# Nanobody substitutions against a Methanobrevibacter MIP18 family-like protein

The nanobody covers a mostly helical surface, edged by loops, where nonpolar side chains lie beside polar and charged ones. That surface belongs to a MIP18 family-like domain-containing protein from Methanobrevibacter, possibly just one domain of it.

Target sequence: MSEDIVSDIRNAIYPVLDPHMGISVIDMGIVQSIDVNDGVADIVIKPTNPACMSITRVAVQVKELAGRVEGVDKVHVKIIEHAMADTLNEMINRD

Starting nanobody: QVQLQESGGGLVQPGGSLRLSCAASGTDSILLYAGWYRQAPGKERELVASIDYLGFADYAESVEGRFTISRDNVKNTLYLQMNSLKPEDTAMYYCRDMIRNSWGQGTQVTVSS

Computed backbone of the complex, before any changes:
């Protein structure tokens, strides 16, 4: 049930790349967790460098692709361990 | 709040060039992830090119090699250099702040003989 949707989300966001390395954010360990409750997907991402502003494009791409998955009504992306995490999270999750 | 103003559109012959500009203004208006979209009559708005704060760019296949997105972080301005223009590039071009989900009013590009 929620594990099937989680797998679908992971597959949908797999094409999102770290722009410095050109490697999937899944394989890089940037995607820390994916949880789904009542159609709400909560995705935690952690940049490899706490100052890297390209985490913002990753967050947008992850949010868009995860939102296309059947069973996902809303996507919340949380950035952790970034110097500007609080500001970026407020901007990204404004719906 | 960010306000986006596009400029640089116009009428150009096939094979010609145009440079679009998008000036961002307002409180805390730095463009962290932004792009150019276009919408031709009767078609859906499509992403043409995007660029992040560090300068990493992505392009739609139909414009790769012909268009170049760039940014000036001091002026907080986004650019689209459009070379080798074709009639199918005719559209209203929009600047988007892809984080804040803010759009400009658009600038018309028309490629016609």
């Amino acid at each position: 049930m929620s594990e099937d949707i989680v797998s679908d989300i992971r597959n949908a966001i797999y094409p999102v790349l770290d722009p410095h390395m050109g490697i999937s954010v899944i394989d890089m360990g940037i995607v820390q967790s994916i949880d789904v409750n009542d159609g709400v997907a909560d995705i935690v991402i952690k940049p490899t460098n706490p100052a890297c502003m390209s985490i913002t494009r990753v967050a947008v791409q992850v949010k868009e692709l995860a939102g296309r998955v059947e069973g996902v009504d809303k996507v919340h992306v949380k950035i952790i361990e970034h110097a500007m995490a609080d500001t970026l999270n407020e901007m990204i999750n404004r719906d | 709040q960010v306000q986006l103003q596009e400029s640089g559109g116009g009428l150009v012959q096939p094979g010609g060039s145009l440079r679009l500009s998008c000036a961002a203004s307002g409180t805390d208006s730095i463009l962290l992830y932004a792009g150019w979209y276009r919408q031709a009559p009767g078609k859906e708005r499509e992403l043409v090119a995007s660029i992040d704060y560090l300068g990493f760019a992505d392009y739609a296949e139909s414009v790769e090699g012909r268009f170049t997105i760039s940014r000036d972080n001091v002026k907080n301005t986004l650019y689209l250099q459009m070379n080798s223009l074709k009639p199918e590039d005719t559209a209203m071009y929009y600047c988007r702040d892809m984080i804040r989900n803010s759009w400009g009013q658009g600038t018309q590009v028309t490629v016609s003989s």

All structures and outcomes here are computed predictions, and none is confirmed by experiment. Numbering runs sequentially along each chain, without an antibody scheme. Each mutant is built from and compared with the current lead, initially the starting nanobody.

## L to S at position 32

Problem: Binder L32, in CDR1, rests against target M53, T56 and M91. What does serine do here?

Solution: It is predicted to destabilize the complex greatly, leaving no reliable pose. Serine is probably too small and polar to cover the methionines.

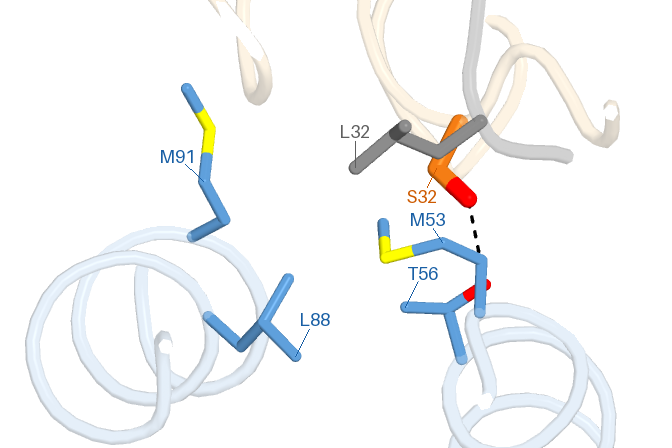
L to S at position 32 near target M53, T56 and M91, with the old side chain gray, the new one orange and target residues blue. Throughout, dashed lines are the polar contacts of just the one model drawn; the discussion ignores those that don't recur across predictions.

## I to F at position 99

Problem: Binder I99, in CDR3, lies on target T56, V60, M91 and I92. How does phenylalanine compare?

Solution: It is computed to be favorable and becomes the current lead. F99 keeps those contacts and reaches target L88, likely filling the nonpolar patch better. Binder L32 leaves target M53 but gains a backbone hydrogen bond to target T56.

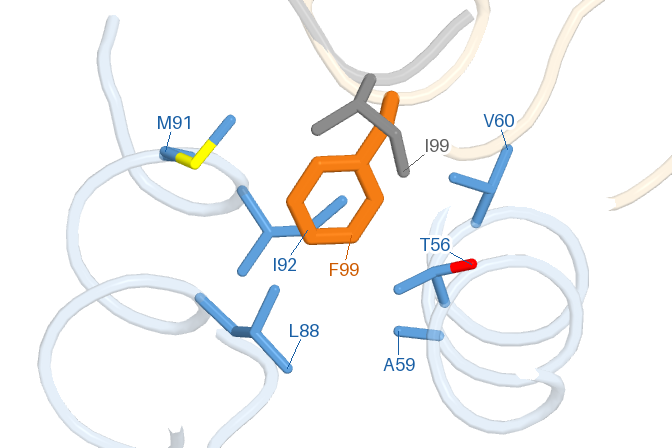
I to F at position 99 among target T56, V60, L88, M91 and I92.

## R to H at position 96

Problem: Binder R96, in CDR3, forms a salt bridge with target E64. What happens with histidine?

Solution: The mutant scores below the current lead. Shorter and mostly uncharged, histidine makes no lasting contact, so the missing bridge is the likely cost.

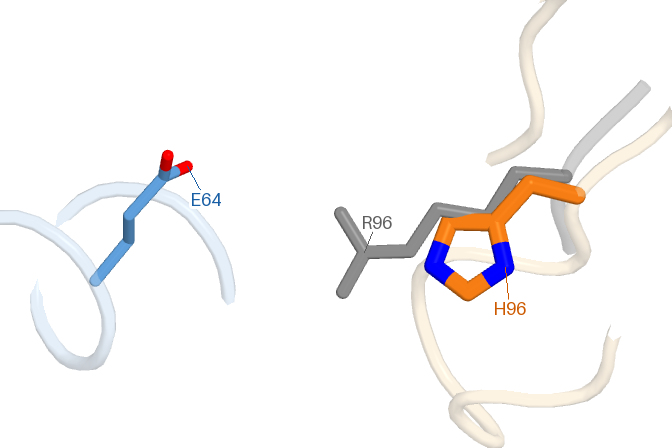
R to H at position 96 beside target E64.

## Y to L at position 33, R to F at position 100

Problem: Binder Y33, in CDR1, lies against target R57 and V60 and hydrogen-bonds to Q61. Binder R100, in CDR3, touches target M91. How do leucine and phenylalanine fare?

Solution: The pair is predicted to be strongly deleterious, with no dependable pose. Leucine cannot make tyrosine's hydrogen bond, though neither substitution is isolated.

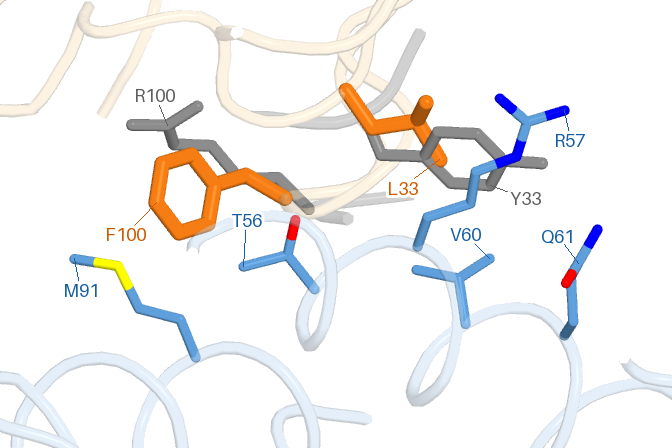
Y to L at position 33 and R to F at position 100, with target R57, V60, Q61 and M91.

## A to T at position 57

Problem: Binder A57, in CDR2, has no persistent target contact. Does threonine make a difference?

Solution: It is predicted to be neutral and is not kept. Threonine only grazes target R57, presumably too lightly to matter.

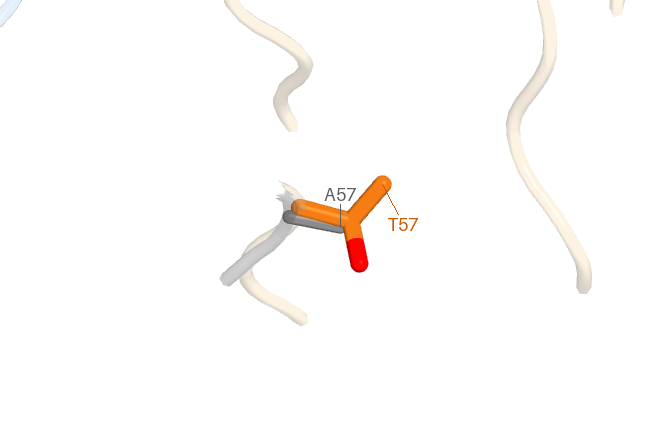
A to T at position 57, with no target residue close enough to draw.

## F to L at position 56, F to N at position 99

Problem: Binder F56, in CDR2, sits on target loop residues P19 and H20, while binder F99 covers the nonpolar patch. What follows from replacing both rings?

Solution: This mutant is far less likely to bind, by the model. L56 merely brushes its neighbors. N99 hydrogen-bonds to the target T56 backbone but packs only against M91. Lost packing at either site could be responsible.

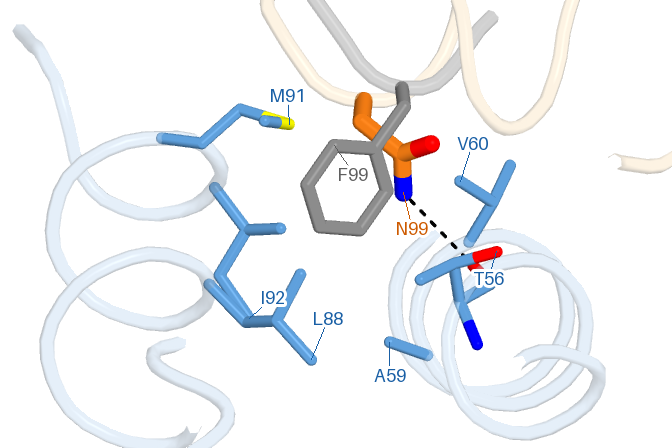
F to N at position 99, with target T56, V60, L88, M91 and I92.

## L to T at position 32

Problem: Binder L32 touches target T56 and hydrogen-bonds to it through the backbone. What does threonine change?

Solution: It is computed to be unfavorable. The packing remains, but the backbone bond disappears, as does the bond from binder D52 to target S54. Like serine, threonine may offer too little nonpolar bulk.

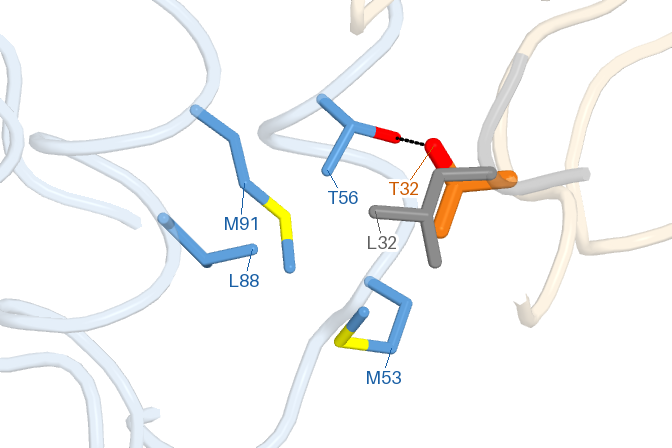
L to T at position 32 near target M53, T56 and M91.

## D to L at position 58

Problem: Binder D58, in CDR2, makes a salt bridge with target R57. How does leucine do?

Solution: It scores far below the current lead. Leucine only skims target R57 and Q61, and binder Y33, D52 and F56 each lose a contact. The charge pair may steady the surrounding interface.

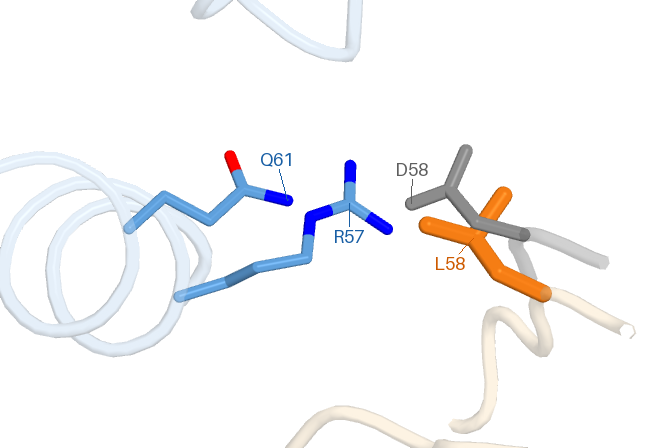
D to L at position 58 beside target R57 and Q61.

## Y to W at position 33

Problem: Binder Y33 contacts target R57, V60 and Q61. What does a larger ring do?

Solution: Tryptophan is predicted to destabilize the complex severely, and no convincing pose emerges. The site may need tyrosine's particular shape and hydroxyl.

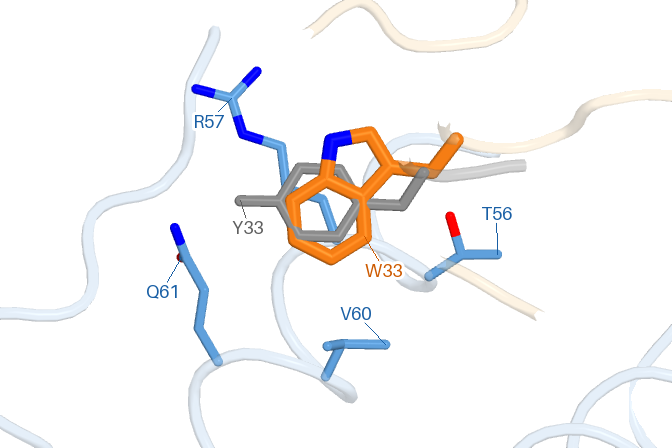
Y to W at position 33, with target R57, V60 and Q61.

## F to Y at position 56

Problem: Binder F56 leans on target P19 and H20. What does an added hydroxyl do?

Solution: The mutant scores about level with the current lead and is set aside. Y56 keeps target P19 but not H20. Binder L54 settles against target M53, while binder D52 loses its bond to target S54. A ring on the proline may be enough.

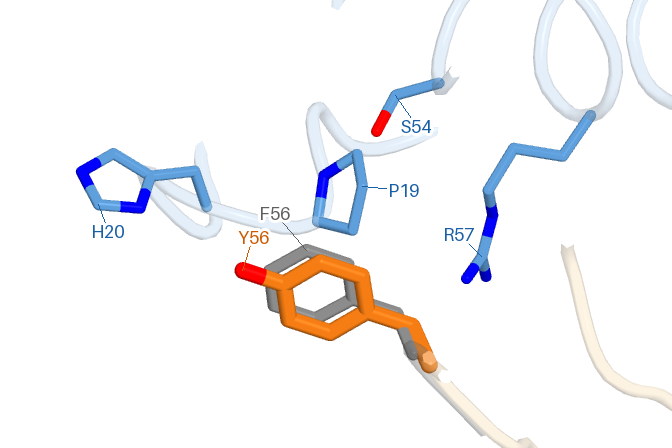
F to Y at position 56 near target P19 and H20.

## D to W at position 58

Problem: Binder D58 pairs with target R57. How does tryptophan compare?

Solution: It is computed to be highly unfavorable. W58 finds no stable contact, and the hydrogen bonds to target Q61 and S54 vanish, as with leucine. Both results point to a need for the negative charge.

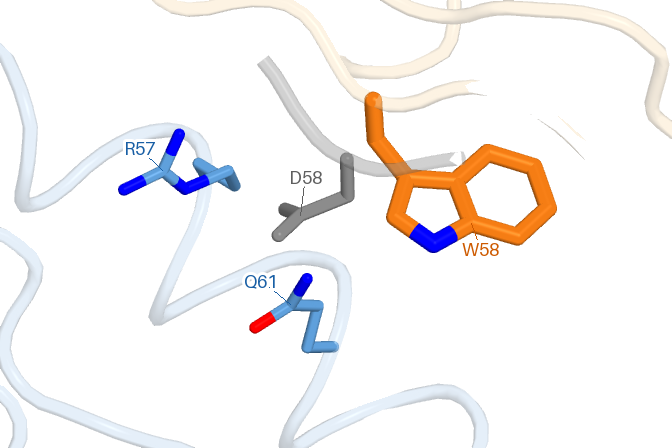
D to W at position 58 beside target R57 and Q61.

## L to W at position 54

Problem: Binder L54, in CDR2, lightly brushes target H20, M53 and S54. What does tryptophan bring?

Solution: The mutant is less likely to bind, by the model. W54 packs against target M53, but binder L32 and D52 lose hydrogen bonds and binder F56 leaves target P19. The bulky ring may displace its neighbors.

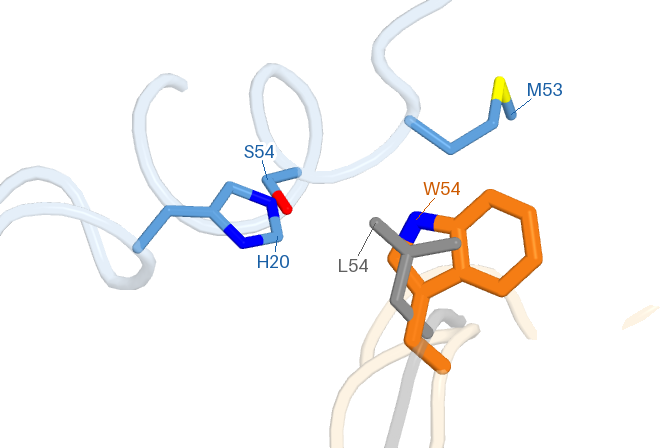
L to W at position 54, with target H20, M53 and S54.

## Y to W at position 33, F to N at position 56

Problem: Binder Y33 meets target R57, V60 and Q61, and binder F56 meets target P19 and H20. How do these substitutions behave together?

Solution: They score far below the current lead, without a trustworthy pose. W33 alone does the same, so the effect of N56 is unknown.

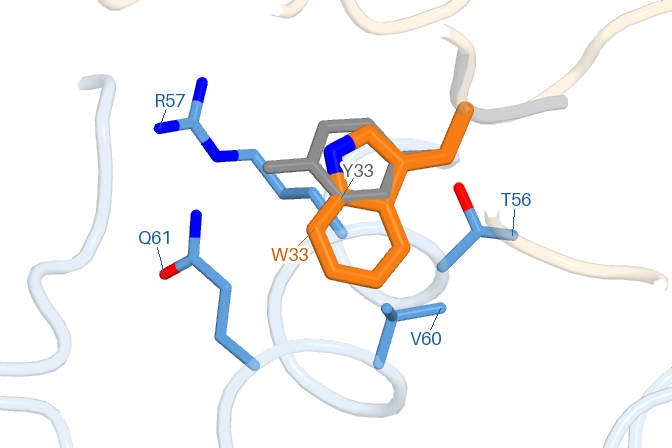
Y to W at position 33, laid onto the earlier design's pose, near target R57, V60 and Q61.

## F to K at position 56

Problem: Binder F56 covers target P19 and H20. What happens with lysine?

Solution: It is predicted to be severely deleterious, and the pose becomes uncertain. A flexible, charged chain probably cannot replace the flat face that phenylalanine and tyrosine share.

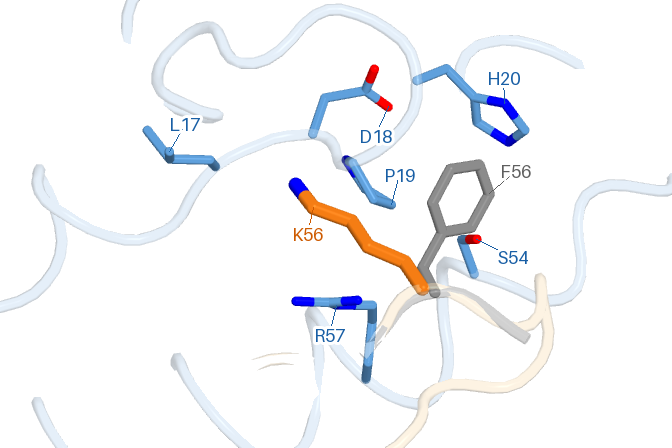
F to K at position 56, laid onto the earlier design's pose, near target P19, H20 and R57.

## F to Y at position 99

Problem: Binder F99 nestles among target T56, V60, L88, M91 and I92. How does tyrosine fare?

Solution: It is computed to be very unfavorable. Y99 keeps all of that packing and adds a hydrogen bond to the target L88 backbone, so the contacts do not explain the result. Burying a hydroxyl may be costly.

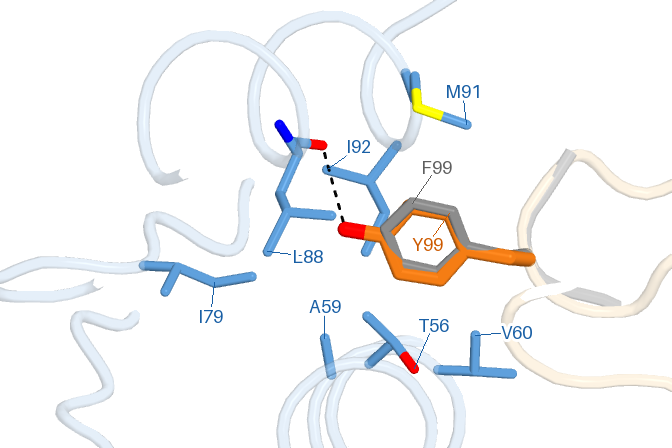
F to Y at position 99 among target T56, V60, L88, M91 and I92.

## Y to L at position 53, F to T at position 99

Problem: Binder Y53, in CDR2, rests on target M53, and binder F99 occupies the nonpolar patch. What do two smaller residues do?

Solution: The pair is predicted to destabilize the complex sharply, with no credible pose. Both sites probably lose packing, and their shares cannot be separated.

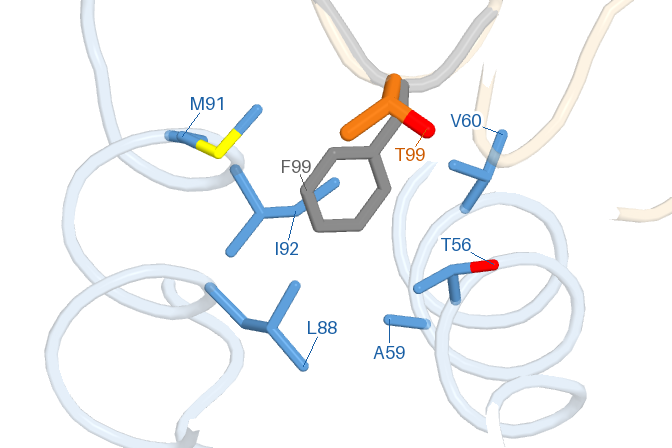
F to T at position 99, laid onto the earlier design's pose, with target V60, L88, M91 and I92.

## I to T at position 30, L to E at position 54

Problem: Binder I30, in CDR1, makes no regular contact, and binder L54 just grazes target H20, M53 and S54. What comes of making both polar?

Solution: The pair is predicted to be beneficial and becomes the current lead. T30 stays off the target. E54 hydrogen-bonds to target H20 and S54 and to the backbone of M53 and S54, and also packs against M53. A carboxylate plausibly suits these hydrogen-bond donors, but neither substitution is tested alone.

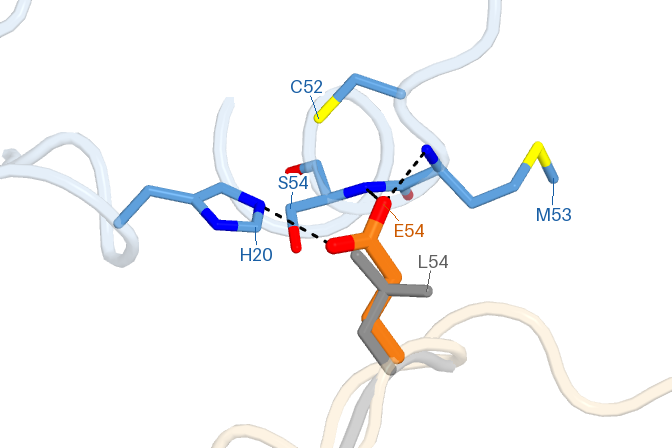
L to E at position 54, with target H20, M53 and S54.

## L to W at position 32, R to F at position 100

Problem: Binder L32 packs against target T56 and M91, with a backbone bond to T56. Binder R100 also touches target M91. What do two aromatics do?

Solution: The outcome is predicted to be neutral, so the current lead stands. W32 adds target M53, F100 retains target M91, and binder D28 gains a salt bridge with target R94. Binder E54 loses a bond to target S54, and binder F99 leaves target L88. Gains and losses may cancel.

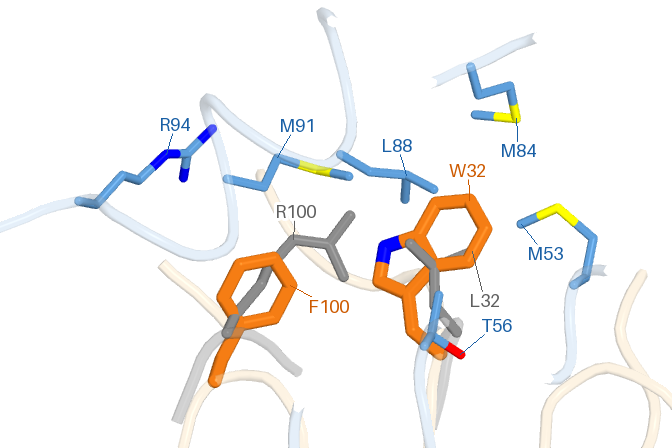
L to W at position 32 and R to F at position 100, with target M53, T56, M91 and R94.

## The final design

The best design carries I to T at position 30, L to E at position 54 and I to F at position 99. It scores far above the start, with a confidently predicted interface.

Final nanobody: QVQLQESGGGLVQPGGSLRLSCAASGTDSTLLYAGWYRQAPGKERELVASIDYEGFADYAESVEGRFTISRDNVKNTLYLQMNSLKPEDTAMYYCRDMFRNSWGQGTQVTVSS

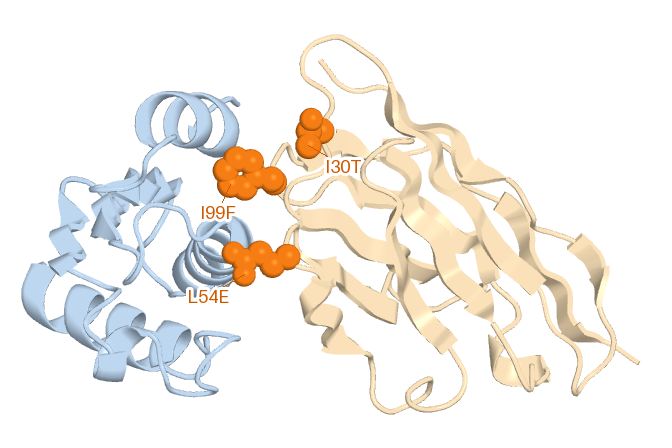
The final complex, with the target pale blue, the binder pale orange and side chains that differ from the start as orange spheres.

## What this target wants

The predictions favor nonpolar bulk on the patch formed by target T56, V60, L88, M91 and I92: phenylalanine at binder position 99, and a large hydrophobic residue such as leucine at 32. They also favor tyrosine at binder position 33, reaching target Q61, and phenylalanine or tyrosine at 56, over target P19.

Among charged residues, the model prefers binder D58 facing target R57 and binder R96 facing target E64. Binder E54, seen only alongside T30, appears to suit target H20 and S54. Binder D52 also bridges to target R57 and binder Y53 rests on target M53, though neither is varied alone.

The predictions argue against breaking the tested salt bridges, and against small polar residues at binder position 32, tryptophan at 33 or 54, lysine at 56 and tyrosine at 99.